User: How does a small helical binder grip a surface where positively charged arginines lie among hydrophobic and aromatic side chains? The target is an Mce-associated membrane protein from Thermomonosporaceae.

Target sequence: MQFRKCVGPLMLMGLVAACGSRADSGGFHPSGQAGAGGSAAASADASGASDASGRQTPGPGAPAPRTPQSALAGYRTYQLAYERAYKNNDPSVLNAVAVDPMLAKVTRDINDVRSQGFSWHFHNVLSPKVQGASPDGSSVVILDCVLTLRSYKFDATTGKRLGLWRGGSVQYQAIMRYSDDTWKISEATEGGKC

Starting 92-residue minibinder: HEEIEEEIEKLFKKIVKLMKKNGNDEDFKIFVKLYKKYGNGDESIDDFIEKVIEFLSKNPEDFDDEAIRLMVKFIEVLDKLEEELEEEEEEQ

Co-folded model of the target and the binder:
Amino acid sequence: MQFRKCVGPLMLMGLVAACGSRADSGGFHPSGQAGAGGSAAASADASGASDASGRQTPGPGAPAPRTPQSALAGYRTYQLAYERAYKNNDPSVLNAVAVDPMLAKVTRDINDVRSQGFSWHFHNVLSPKVQGASPDGSSVVILDCVLTLRSYKFDATTGKRLGLWRGGSVQYQAIMRYSDDTWKISEATEGGKC
Amino acid sequence: HEEIEEEIEKLFKKIVKLMKKNGNDEDFKIFVKLYKKYGNGDESIDDFIEKVIEFLSKNPEDFDDEAIRLMVKFIEVLDKLEEELEEEEEEQ
């Protein structure tokens, strides 16, 4: 029984779902910003893996393979960049791992947070699986359960921690597209809790 | 607190055993070091939890589904302990 927290969110999610989930879905979850009502949505990150794998993933002159497994690696790379972009209020790191409409949407979301004087720190735990690929190999659909076990809100100027949210999960479907010799996220859809 | 702390210790041992079985020597060393710093009082429970989450999220391909499940449970039990400790401080 998901108690009032979960049952309430069914009706109260209609009232407060995006931001007001004081329920056990719990802390701020950046992927909630993408909204199921939006055409596409993301939770994301990457560049950390890119930094660690900058020596191993598509470096200069080496196109990423056009395979679902390579798309999955691109998805993980995007997810790390997403975390870094929010942490640093720097959406420019997303240009290498995302394309529109996703790139524009997440960039706008991060700029909004920055303009409010906040930053968000979180780490997503991923368990993605390839759901399918287009016949021409240019698109891959990924299904994931994204866990944001904690998220922290900071005052961006002083560095003071303003809040802590615990627990969060979201069913996540991402569309990866092959662009500029690499896999980039173009769209995503969020479902309910995992 | 004693039941929660026992569960944390049991989960830690299960995770470490799984890491050894899977040959994750570097991850094993990192995770043990994190746990020792917390156990020695050199790190707050809040910082420890954050570092464990970061460790899990940055190395996802190093962990099979069982390891991820155990580490997520470990983090959840630590969160519960932290909440109980915070409640005691409010009573002071």

Reply: It has to accommodate both kinds of chemistry at once. All structures and binding changes here are computed, not measured. Each round makes swaps in the parent sequence, the best binder so far. Residues numbered above 92 are the target's, and lower ones are the binder's unless I say otherwise.

User: So if I introduce D64S+V72A, does binding go down?

Reply: No, predicted binding goes up, and this becomes the parent sequence. On helix 4, Val72 rests against target Leu149, whereas the smaller alanine only grazes Val125, Leu147 and Leu149. The binder shifts, bringing Glu50 to Tyr152 and Arg161 but separating Glu61 from target Arg76. Loop position 64 has no lasting contact either way. Less bulk may let the helix resettle, though neither swap is isolated.

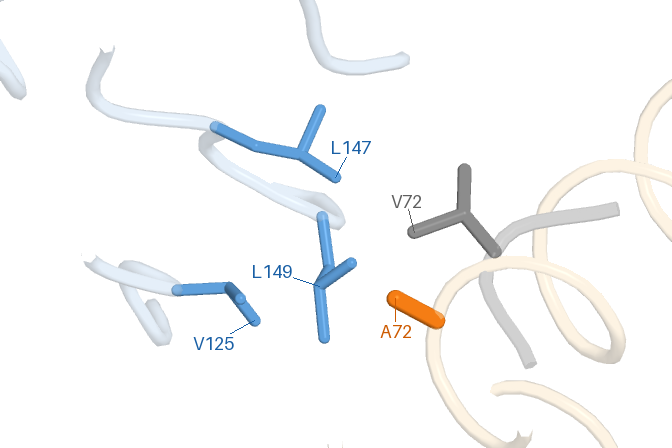
V72A near Val125, Leu147 and Leu149, with the old side chain gray, the new one orange and target residues blue. Here and below, any dashes link polar atoms that lie close in one sampled model; the discussion ignores those that don't recur across predictions.

User: Where does D46N+I53L+E86F stand relative to the parent sequence?

Reply: Far behind in predicted binding, with no reliable placement on the target. Asp46 on helix 3 and Glu86 on helix 4 give up charges that pair with target arginines. That seems costlier than reshaping Ile53 against Leu149 and Arg150.

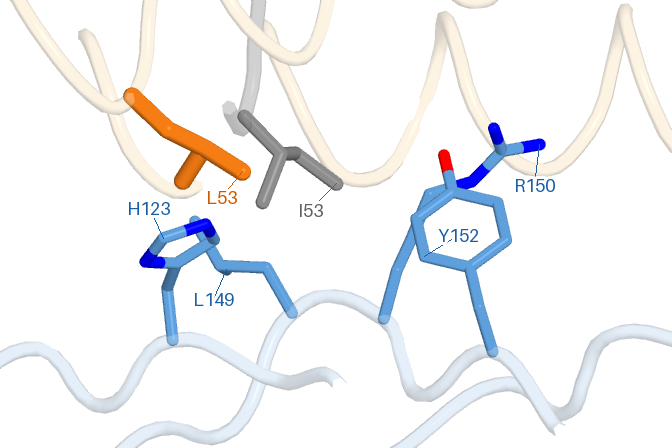
I53L among target His123, Leu149, Arg150 and Tyr152.

User: Evaluate the effect of E50L+I53K+D79Y on affinity.

Reply: Predicted affinity decreases sharply, and no convincing complex forms. The swaps remove Glu50's charge beside Arg161 and Asp79's beside Arg150 and Arg166. Lysine at 53 would also bring positive charge toward Leu149 and Arg150, a probable mismatch.

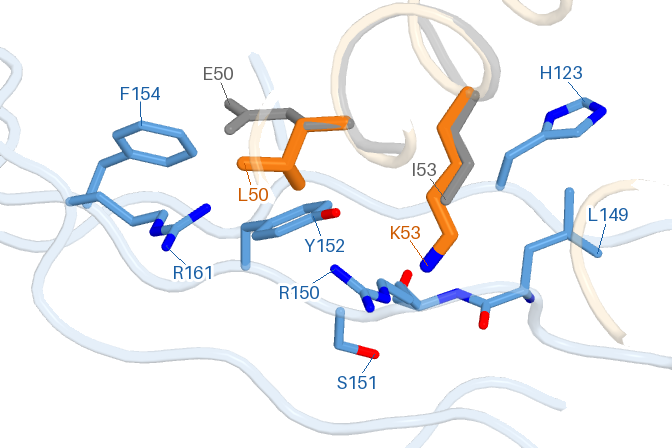
I53K and E50L overlaid on the parent pose, near target Leu149, Arg150, Tyr152 and Arg161.

User: Would E50R+E82Y+E86Q be a gain or a loss?

Reply: A large predicted loss. Arg50 still lies against Tyr152 but faces the like charge of Arg161. Tyr82 trades salt bridges to Arg150 and Arg166 for glancing contacts, and Gln86 lets go of Arg166. Poorer charge pairing is the likely cause.

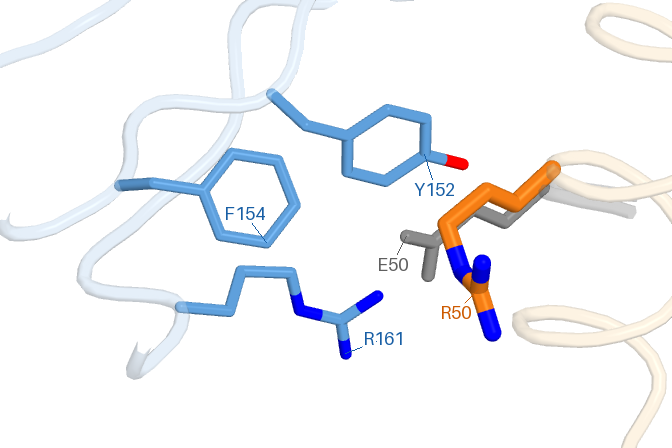
E50R beside target Tyr152, Phe154 and Arg161.

User: Is the interaction likely to be reinforced by I75V+E76L+E82D?

Reply: Yes, the prediction is a reinforced interaction, and all three helix 4 swaps carry forward. Val75 settles against Leu149, which isoleucine only brushes. Leu76 reaches Leu147, where glutamate has no steady partner, and the shorter Asp82 keeps the bridges to Arg150 and Arg166. Asp47 replaces Asp46 at Arg161. The benefit plausibly comes from added hydrophobic contact with charge pairing preserved.

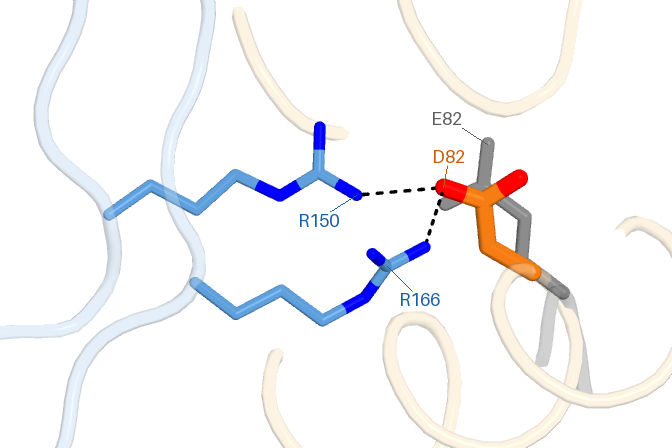
E82D with target Arg150 and Arg166.

User: Give a verdict on D46E+I49V+V75F: tighter, looser, or the same?

Reply: Much looser, as modelled, with no dependable pose. Lengthening Asp46 and trimming Ile49 may disturb their fit around Arg150, while phenylalanine may crowd Leu149.

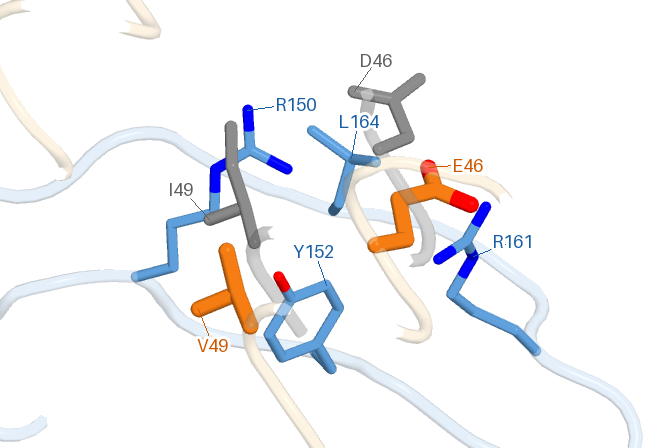
D46E and I49V overlaid on the parent pose, near target Arg150, Tyr152, Arg161 and Leu164.

User: If I introduce D46W+D82E+E83Y, does binding go down?

Reply: Yes, predicted binding drops steeply, leaving the placement uncertain. Bulky, neutral tryptophan cannot replace Asp46's salt bridge to Arg150. It is the main suspect, since earlier parents tolerate Glu82 and binder Glu83 only skims Arg166.

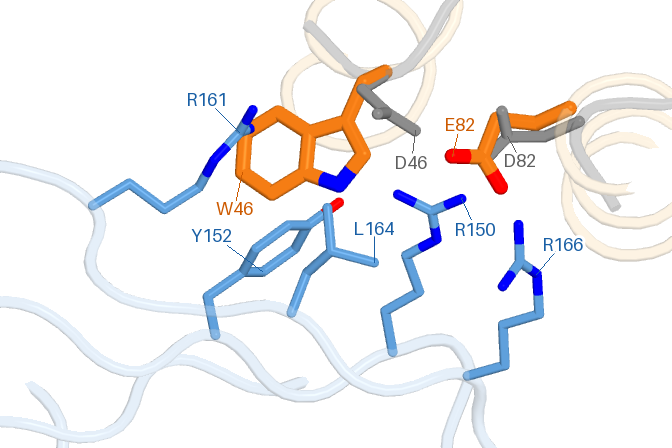
D46W and D82E overlaid on the parent pose, near target Arg150, Arg161 and Arg166.

User: Where does D46S+I49L+I68L stand?

Reply: About level in predicted binding, so the parent sequence stays. Ser46 hydrogen-bonds to Arg150 in place of the salt bridge, Leu49 keeps the packing there, and position 68 still grazes Val125. A shift pairs Asp65 with target Arg76, perhaps offsetting contacts lost at Tyr152 and Arg161.

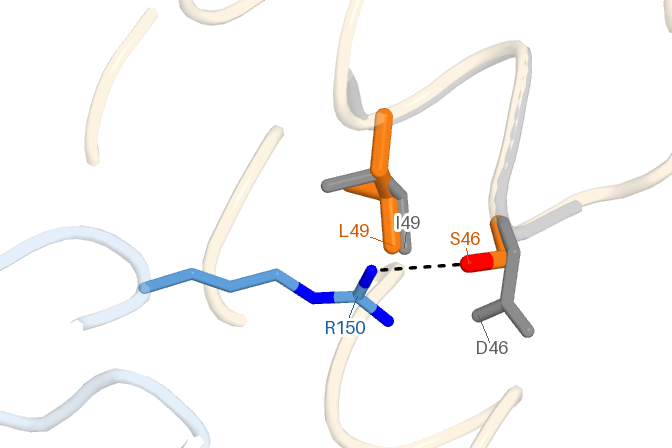
D46S and I49L at target Arg150, with the old binder overlaid on the new pose.

User: Evaluate the effect of I49A+L56A.

Reply: Computed affinity decreases greatly. Ala49 still meets Arg150, but Ala56 loses leucine's contact with His123. The binder moves, forming some new contacts while breaking bridges from Asp82 to Arg150 and from Glu54 to target Lys87. The larger side chains probably help seat helix 3.

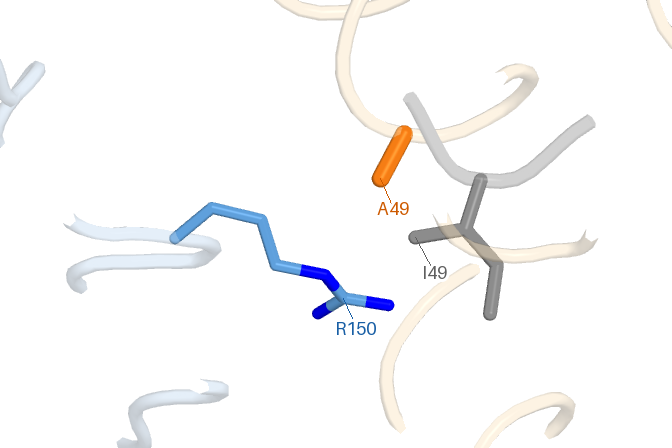
I49A at target Arg150, with the old binder overlaid on the new pose.

User: Would L56K+A72S be a gain or a loss?

Reply: A heavy predicted loss, without a trustworthy pose. In the parent sequence, Leu56 leans on His123 and Ala72 on Val125. Charged or polar replacements may be too costly to pull out of water there.

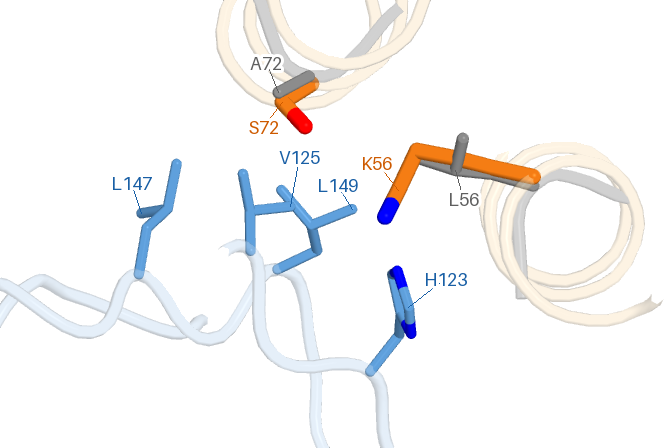
L56K and A72S overlaid on the parent pose, near target His123, Val125, Leu147 and Leu149.

User: Is E50Y+I53L likely to reinforce the interaction?

Reply: No, it is expected to stay much as it is, and neither swap is kept. Tyr50 retains Tyr152, adds Phe154 and hydrogen-bonds to His121, but forfeits the Arg161 bridge. Leu53 adds His123 and Tyr152 to isoleucine's contacts. The extra packing may only repay the lost charge pair.

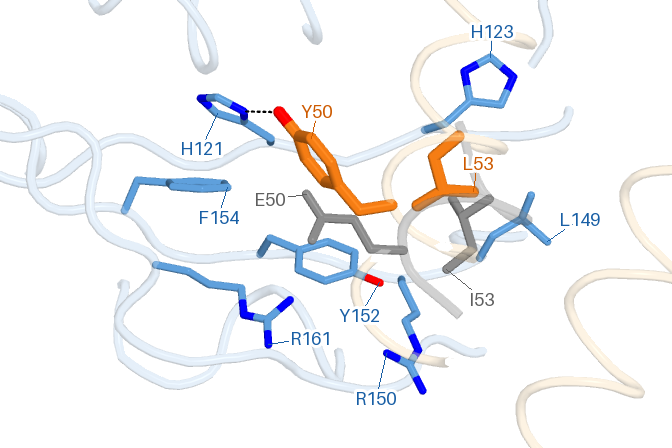
E50Y and I53L among target His121, His123, Tyr152, Phe154 and Arg161.

User: What is the verdict on E50Y+E54Q+L56Q?

Reply: Looser, by prediction. Tyr50 makes the same contacts as in the previous round, which casts suspicion on the glutamines. Gln54 loses the salt bridge to target Lys87, Gln56 hardly reaches His123, and Ser57 leaves that histidine as the binder shifts.

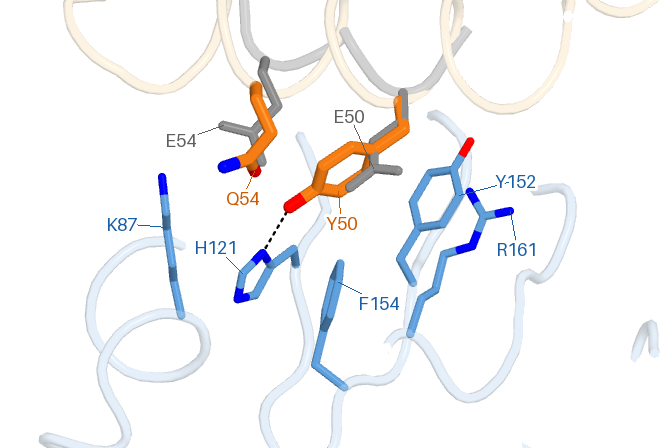
E50Y and E54Q with target Lys87, His121, Tyr152 and Phe154.

User: If I introduce I49T+E86K, does binding go down?

Reply: Yes, modelled binding drops a long way. Thr49 still touches Arg150, but Lys86 puts a positive charge beside Arg166, probably turning attraction into repulsion. The binder also shifts, parting Asp47 from Arg161 and Glu50 from Tyr152.

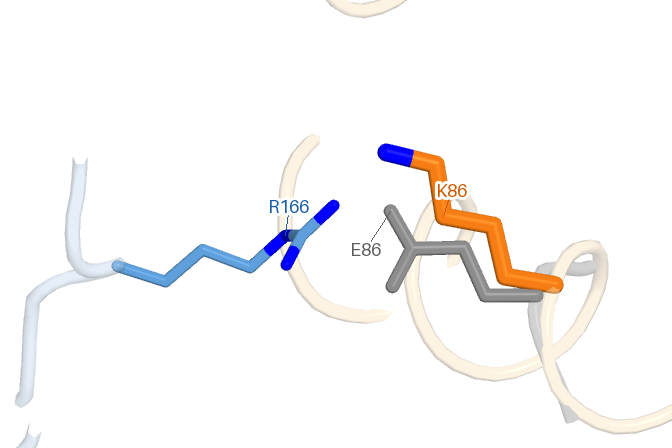
E86K beside target Arg166, with the old binder overlaid on the new pose.

User: Where does E50F+E61A+R69H stand?

Reply: Ahead in predicted binding, making it the new parent sequence. Phe50 gives up the Arg161 bridge and nestles against Tyr152 and Phe154. On helix 4, Arg69 has no stable partner, whereas His69 touches Val125 and hydrogen-bonds to Ser127 and the Leu126 backbone. Loop position 61 stays unengaged, and a shift pairs Asp65 with target Arg76. Either new ring could contribute.

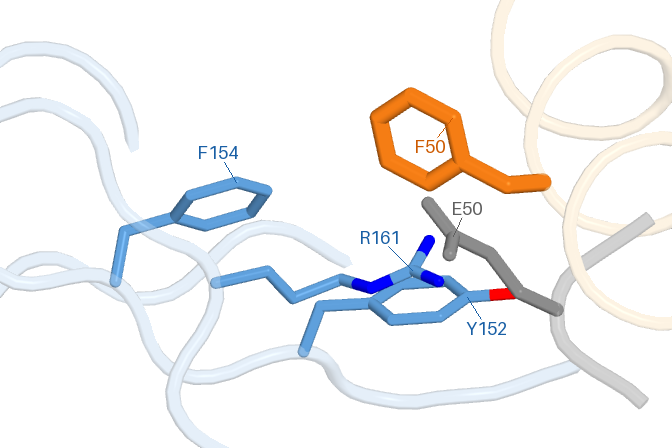
E50F beside target Tyr152, Phe154 and Arg161.

User: Evaluate the effect of D47N+L56M.

Reply: There is no discernible effect on predicted affinity, so the parent sequence stands. Asn47 loses the Arg161 bridge, while flexible, hydrophobic Met56 keeps His123 and adds Leu149. The two may cancel.

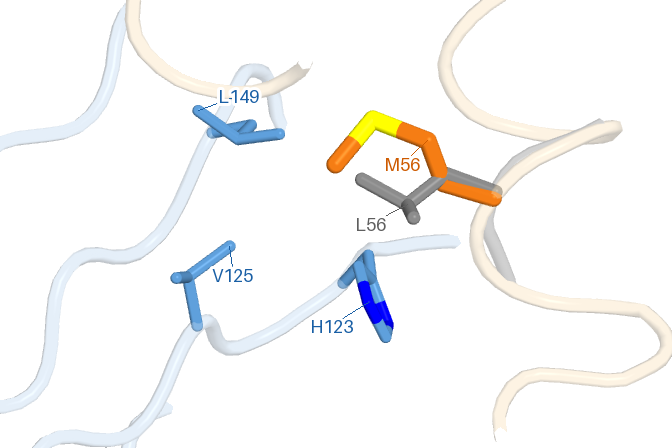
L56M near target His123, Val125 and Leu149, with the old binder overlaid on the new pose.

User: Would K20E+G39V+S57G be a gain or a loss?

Reply: Neither, as computed, and the swaps are dropped. Positions 20 and 39, on helices 1 and 2, make no lasting target contact. Gly57 loosens serine's contact with His123, but Pro60 arrives there. New backbone hydrogen bonds to Tyr152 may balance losses at target Arg76 and Leu126.

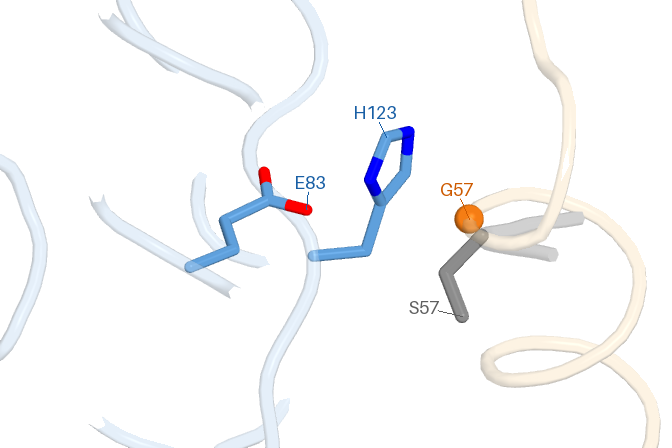
S57G near target Glu83 and His123.

User: Which design comes out best?

Reply: The one carrying E50F+E61A+D64S+R69H+V72A+I75V+E76L+E82D. It is predicted to bind far better than the start, through a confidently modelled interface on helices 3 and 4.

Final sequence: HEEIEEEIEKLFKKIVKLMKKNGNDEDFKIFVKLYKKYGNGDESIDDFIFKVIEFLSKNPADFSDEAIHLMAKFVLVLDKLDEELEEEEEEQ

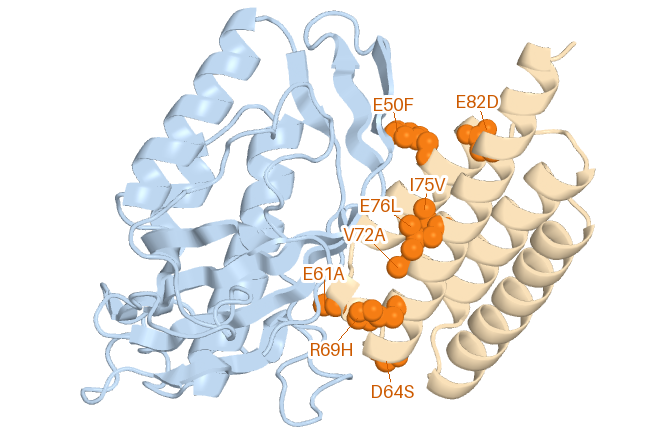
The final complex, with the target pale blue, the binder pale orange and side chains that differ from the start as orange spheres.

User: What does this target want from a binder?

Reply: The predictions favor acids facing its positive charges: Asp46 and Asp47 around Arg150 and Arg161, Asp79, Asp82 and Glu86 around Arg150 and Arg166, Glu54 at target Lys87, and Asp65 at target Arg76.

Between these, they favor sizeable hydrophobic side chains at 49, 53 and 56, compact ones at 72 and 75, and leucine at 76 against Leu147. The best design also sets phenylalanine at 50 against Tyr152 and Phe154, and a hydrogen-bonding histidine at 69 near Ser127.

They disfavor positive charges beside the arginines, bulky aromatics at 46, 75, 79, 82 or 86, and small or polar residues at 56. Because the swaps come in groups, each single-position preference remains an inference.